How does a small helical protein hold on to a surface that is both oily and charged? This site on cyclic pyranopterin monophosphate synthase from Prochlorococcus mixes alanines, a phenylalanine and other nonpolar side chains with lysines and acidic residues. Covering nonpolar surface generally pays, while taking water away from a charge costs energy unless a suitable partner replaces it.

The variants below descended from a 92-residue minibinder. All their structures and outcomes were computed, and none was measured.

Target: MEMDKSLTHINERGEMNIVDISDKVETKREALAEGYINLNKEILEKIKNEKIKKGDIFAAARFSAINGAKKTSELIPLCHNLSLNKITIDFEICESMKAIKIIAFCKSHSKTGVEMEALTSVSIGLLTLYDMLKALDPFMTIDNIRLLEKKGGKNGILKRS

Starting binder: GGEREADDRESAANLRLLLDVLEALTAPFDAAKYDRAAAGLRVAIARTRERIRRHGGPLEPFVRFLQWVLRLLRSNRRRKARRFARGESDSD

The predicted pose of the binder on its target:
């Protein structure tokens, strides 16, 4: 099992562990993530004719996304707890893709990156949108939850191509 | 027109309310902030239910969401109030 020794959350005995960061220096860390929930025609039409109050569903999803980011270490147990300095949630209705896009930006001054907080934020926001809209389509798909960019740490700036 | 503007104003008020809840959850314990946020949530729940009753529409999930936020706020208030009474940090 040689691959087990190269994984950061698996020790030499194949057991899960939290990576030791006691010697790392706190630096400014940023991450940007996105994800999509696909909409059927009925939902899109109801948004366009304002039978769905998108302001309310976005408010609910923003709250949940922010809360999710703050609780990442409780949900993803191998992640270190950190304090977020900033979190920004944006929504876009992408009519050509028939989807709602969510974008999460997270910033911290910490010993670890904040990419997991950004990804968790997006994921929880999308699940909240699903819950708000599932009566109109119980089979909506959530896709393309992905990291777009992260900054800080030893690797500097990493951007998705 | 007038109905869209009223809906937008209501949604903006709901967003402000939810941001106030987040502040109460993350700030040092302050019973008054919790009580104001809880009162605001109860008003928003009642208002949304009345709108569903009069006009219909797919807002029932939003009511369930607000009720969940209210339960979260109450649970967090109890936990933080106990820590505050013991002189402990409220940093979680």
């Amino acid at each position: 099992m040689e691959m087990d020794k190269s994984l950061t959350h698996i020790n030499e005995r194949g057991e899960m562990n939290i990576v030791d960061i006691s010697d790392k220096v706190e630096t400014k860390r940023e991450a940007l993530a996105e994800g999509y929930i696909n909409l059927n025609k009925e939902i899109l039409e109801k948004i366009k004719n304002e039978k769905i109050k998108k302001g309310d569903i976005f408010a609910a999803a923003r709250f949940s996304a922010i809360n999710g980011a703050k609780k990442t270490s409780e949900l993803i147990p191998l992640c270190h707890n950190l304090s977020l300095n900033k979190i920004t949630i944006d929504f876009e209705i992408c009519e050509s893709m028939k989807a709602i896009k969510i974008i999460a930006f997270c910033k911290s001054h910490s010993k670890t990156g904040v990419e997991m907080e950004a990804l968790t934020s997006v994921s929880i926001g999308l699940l909240t949108l699903y819950d708000m809209l599932k009566a109109l389509d119980p089979f909506m798909t959530i896709d393309n939850i992905r990291l777009l960019e992260k900054k800080g740490g030893k690797n500097g700036i990493l951007k998705r191509s | 027109g007038g109905e869209r503007e009223a809906d937008d104003r209501e949604s903006a008020a709901n967003l402000r309310l939810l941001l106030d809840v987040l502040e109460a959850l993350t700030a040092p314990f302050d019973a008054a902030k919790y009580d104001r946020a809880a009162a605001g949530l109860r008003v928003a729940i009642a208002r949304t239910r009345e709108r569903i009753r009069r006009h219909g529409g797919p807002l029932e999930p939003f009511v369930r969401f607000l009720q969940w936020v209210l339960r979260l706020l109450r649970s967090n208030r109890r936990r933080k109030a106990r820590r505050f009474a013991r002189g402990e940090s409220d940093s979680d």

Each step changed the template, meaning the best design so far, and was judged against it.

The first step, L15A/L18S, shortened two leucines on the binder's first helix. Both had rested against target A59, and L18 also against target F63. Following these changes, the complex was predicted to be far less stable, and the template was kept. The variant could not be placed on the target with confidence. Lost nonpolar contact is a likely cause, though the step did not separate the two positions.

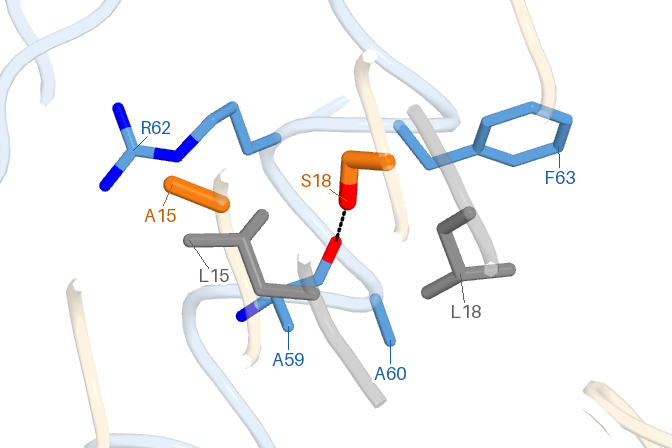
L15A/L18S near target A59, A60, R62 and F63, with old side chains in gray, new ones in orange and target residues in blue. Here and below, any dashes link polar atoms that lie close in one sampled model; only those that persist from model to model count as bonds in the text.

Next came T26D/G57L. Binder T26, on the first helix, lay against target K70, while G57, in a loop, had no steady partner. After these changes, the predicted affinity was far higher, and both entered the template. D26 formed a salt bridge with target K70, L57 leaned on target K53, and binder W68 gained contact with target F63. A lysine offers both a charged tip and a hydrocarbon stem, so either new side chain could have helped.

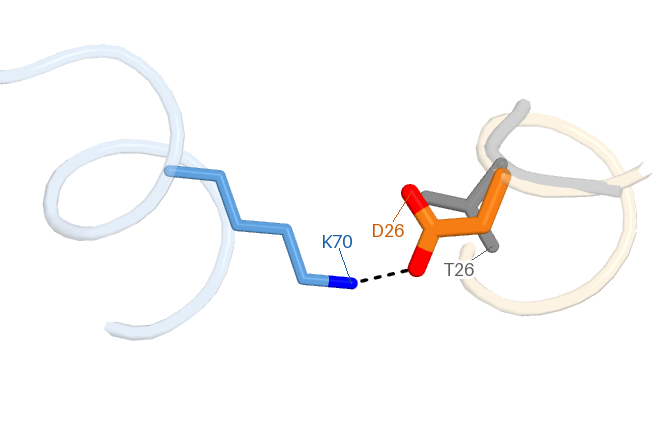
T26D beside target K70.

F62V/F65V replaced two rings on the binder's third helix. F62 had touched target D56 and A60, and F65 had touched target A60, F63 and M132. Bearing these substitutions, the binder was expected to bind far less strongly, and both phenylalanines stayed. No reliable bound arrangement emerged. Valines were probably too short to fill the space that the rings had occupied.

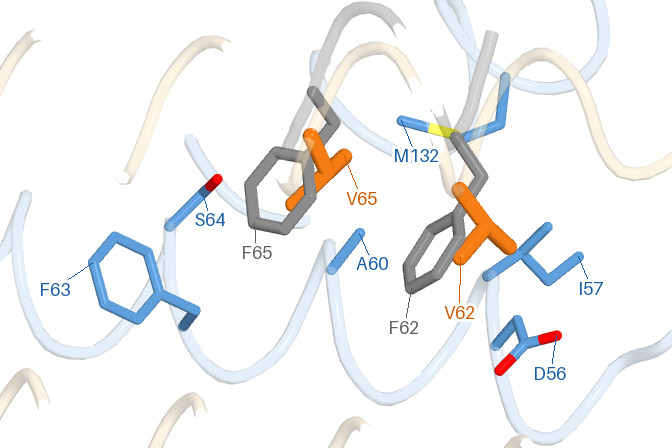
F62V/F65V laid onto the template's pose, with target D56, I57, A60, F63, S64 and M132.

P58F changed a binder loop proline that sat against target K51. Its effect on binding was evaluated, and the computed call was strongly favorable, so F58 was carried forward. Its backbone formed a hydrogen bond with that of target K51, and it nestled against target I52, L133, A135 and L136. Binder H55 also gained a backbone hydrogen bond to target K51, and L59 reached target D56, although binder D8 drew near the like charge of target E50. The gain may have come from the ring, from freeing the backbone of proline's constraints, or from both.

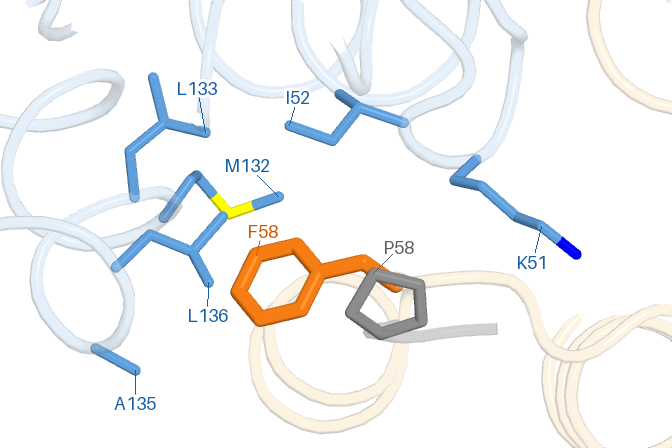
P58F among target K51, I52, M132, L133, A135 and L136.

L25M altered a first-helix leucine that only grazed target F63. All told, the variant was predicted to bind about the same, and it was not adopted. Methionine brushed that ring just as lightly, while binder D26 lost its packing against target K70. Position 25 seemed too peripheral for the swap to matter.

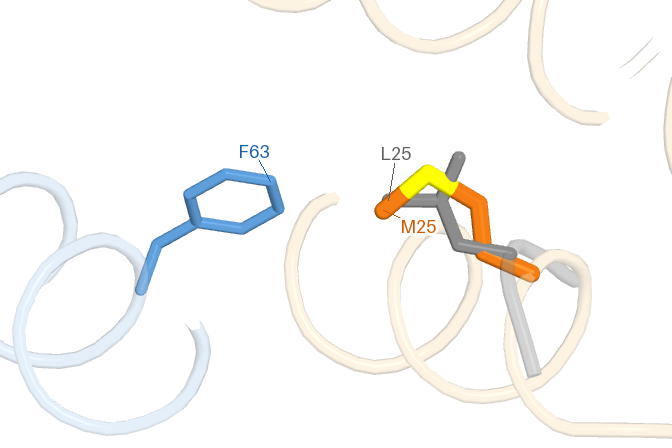
L25M beside target F63.

H55R/F58D changed two binder residues that hydrogen-bonded to target K51: H55 on the second helix, and F58, which also touched target I52, L133, A135 and L136. Following these changes, the modelled complex was about equally stable, and the template stood. D58 gave up the nonpolar contacts but kept the backbone bond and added a salt bridge to target K46. R55 scarcely reached target K51, but binder G56 gained a backbone hydrogen bond to it. The new polar contacts may have offset the missing ring.

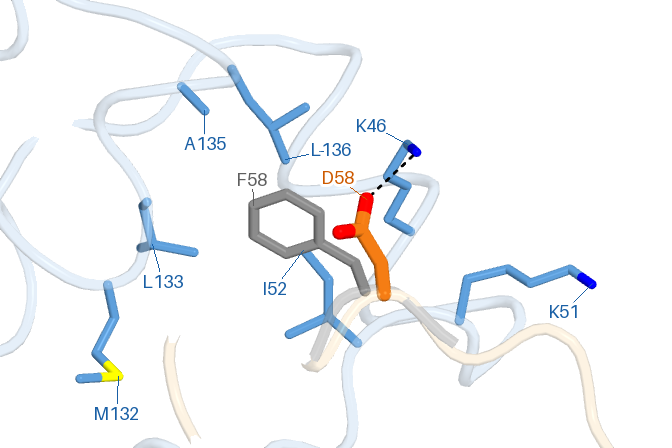
F58D with target K46, K51, I52, M132, L133, A135 and L136.

L18I reshaped the first-helix leucine lying across target A59 and F63. After this change, the predicted affinity was far lower, so leucine remained. Isoleucine still met target F63 but no longer A59. It has the same atoms as leucine and branches closer to the backbone, which suggests that this spot depended on shape as well as oiliness.

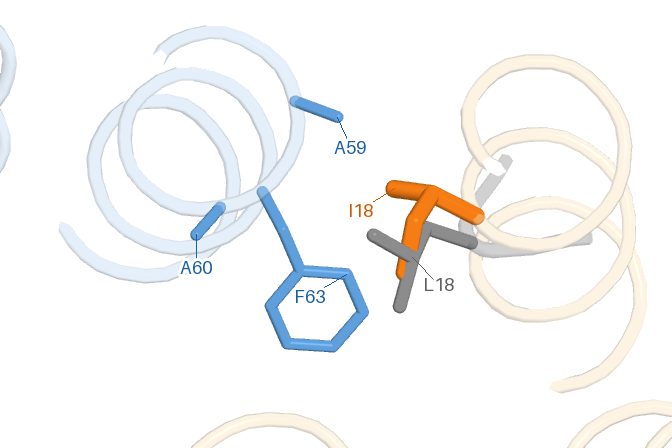
L18I near target A59, A60 and F63.

R4D/L25F made two changes on the first helix, where R4 formed a salt bridge with target E50 and L25 skimmed target F63. Bearing both, the binder was expected to bind with roughly unchanged strength, and neither was kept. D4 now faced the like charge of target E50, and F25 made only glancing contact with target F63 and N67. Near the chain's end, the charge pair may have been exposed enough for water to soften its effect.

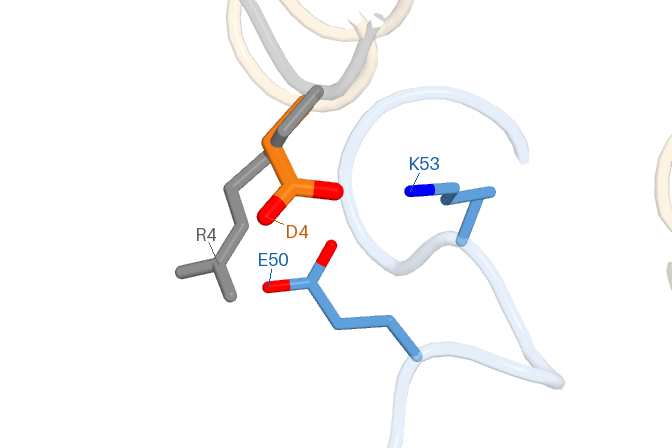
R4D near target E50 and K53.

N14D changed a first-helix asparagine that hydrogen-bonded to target D56. The computed call on binding was strongly unfavorable, and the template kept N14. Aspartate put a negative charge beside target D56, though binder D8 was no longer close to target E50. The two side chains are nearly the same size, so trading a hydrogen bond donor for a repelling charge is the likely explanation.

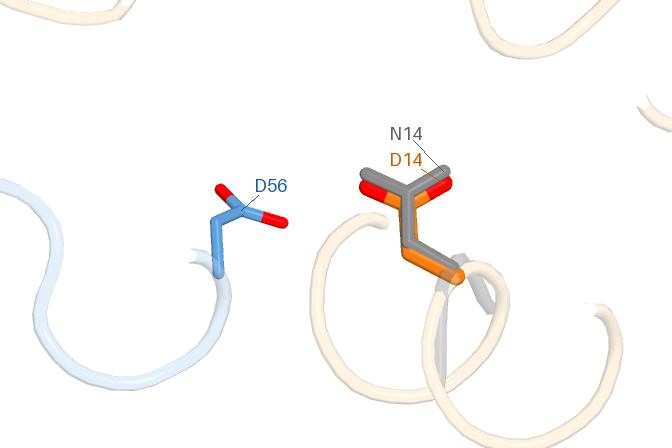
N14D beside target D56.

One helical turn away, S11D replaced a serine that sat against target G55 and hydrogen-bonded to target D56. All told, this variant was predicted to bind far more weakly, and it was set aside. D11 gained a salt bridge with target K53 but lay near the negative charge of target D56. Binder L57 and L59 both lost contact with target K53, and binder R51 now sat near that lysine's positive charge. Repulsion and disturbed loop packing probably outweighed the new bridge.

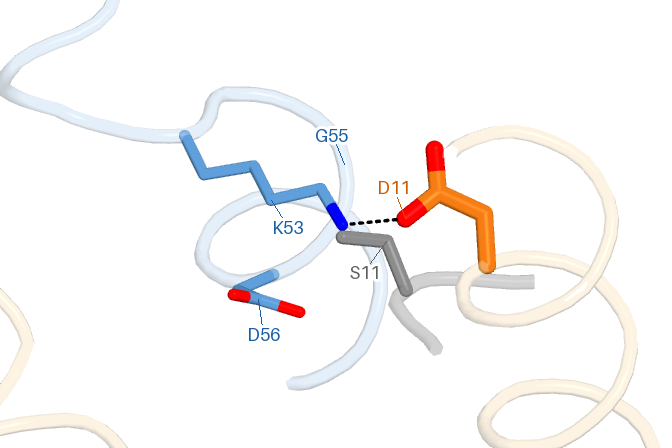
S11D with target K53, G55 and D56.

L59V shortened a loop leucine that rested on target K53 and D56. Following this change, the complex was predicted to be far less stable, and L59 was retained. Valine found no lasting contact. Binder H55 lost its hydrogen bond to target K51, and at target K53, binder L57 fell away while the like-charged R51 moved in. The short, branched side chain seems to have unsettled its neighbors.

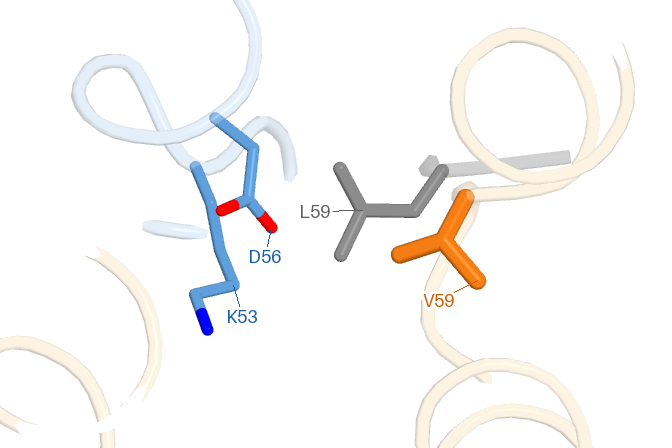
L59V near target K53 and D56.

L59N put a polar side chain in place of that same leucine. After this change, the predicted affinity was about the same, leaving the template as it was. N59 touched target I52 and K53 and hydrogen-bonded to the latter's backbone. Binder F58 exchanged contacts with target I52 and L133 for target K46 and K51. Asparagine, like leucine, branches farther out than valine, so staying within reach of the target may have mattered more than being nonpolar.

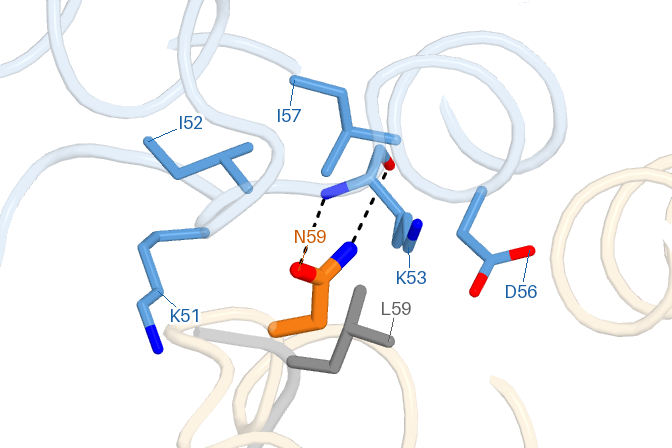
L59N with target K51, I52, K53, D56 and I57.

A24V/H55R changed a first-helix alanine with no steady target contact, along with the histidine that made a backbone hydrogen bond to target K51. Bearing these substitutions, the binder was predicted to bind more strongly, and it became the template. V24 still had no regular partner, and R55 kept the same bond. The contacts do not explain the gain, and neither change was tested alone.

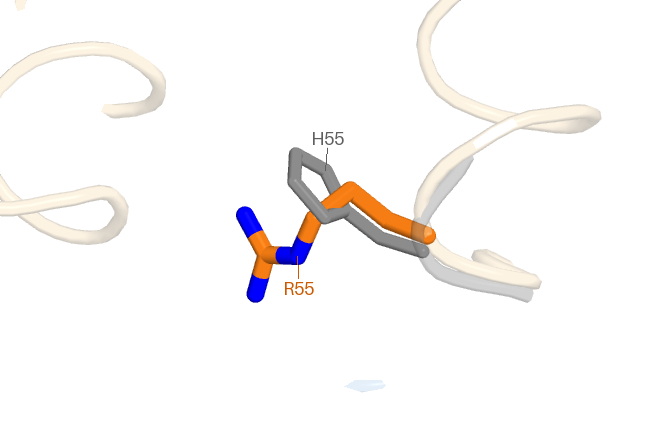
H55R, with no target residue close enough to be drawn.

L15S/L25M revisited two first-helix leucines, L15 against target A59 and L25 at the fringe of target F63. The pair was evaluated for binding, and the computed call was neutral, so neither was taken up. S15 only brushed target G55 and A59, and M25 remained marginal. A large side chain at 15 was apparently dispensable here, which hints that L18S drove the loss in the first step.

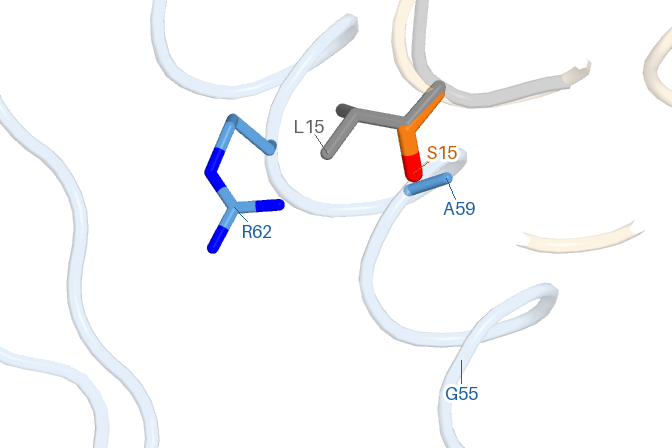
L15S near target G55, A59 and R62.

L15I/P61V changed the leucine on target A59 and a third-helix proline on target M132. All told, the variant was expected to bind far more weakly, and it was dropped. Both new residues kept those partners, but binder L57 and L59 lost contact with target K53. Proline may have held the adjoining loop in shape, or isoleucine may have fitted the first helix poorly.

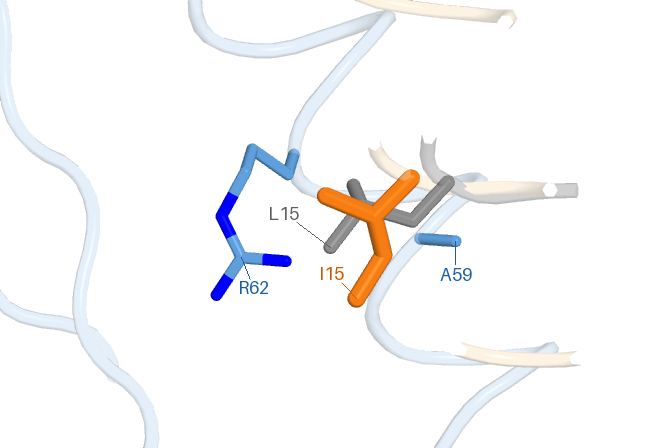
L15I near target A59 and R62.

The best design overall came from the A24V/H55R step and carried A24V/T26D/H55R/G57L/P58F. It ranked far above the start in predicted binding, and its interface was modelled with confidence.

Final binder: GGEREADDRESAANLRLLLDVLEVLDAPFDAAKYDRAAAGLRVAIARTRERIRRRGLFLEPFVRFLQWVLRLLRSNRRRKARRFARGESDSD

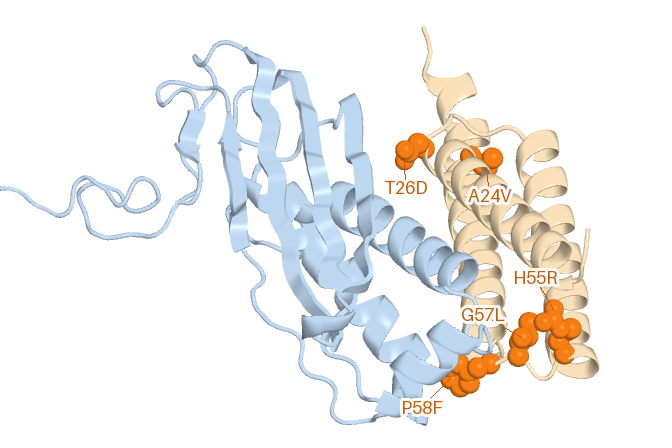
The whole final complex, with the target in pale blue, the binder in pale orange and side chains that differ from the start as orange spheres.

For this target, the predictions favor a well-fitted nonpolar core over target A59, A60 and F63, with leucine at binder position 18 and phenylalanines at 62 and 65, the latter tested only together. Beside target D56, they favor neutral hydrogen bond donors, such as binder S11 and N14. Along target K51 to K53, they favor a close-lying binder loop, with leucine or asparagine at 59 and a residue at 58 that can make a backbone hydrogen bond while its side chain finds a partner. Aspartate at 26, facing target K70, and leucine at 57 were favored as a pair, as were valine at 24 and arginine at 55.

Binder positions 4 and 25 appeared tolerant, and 15 accepted serine. The predictions argue against acids beside target D56, shrinking both core rings, making the combined L15I/P61V change, and putting side chains that branch close to the backbone at 18 or 59.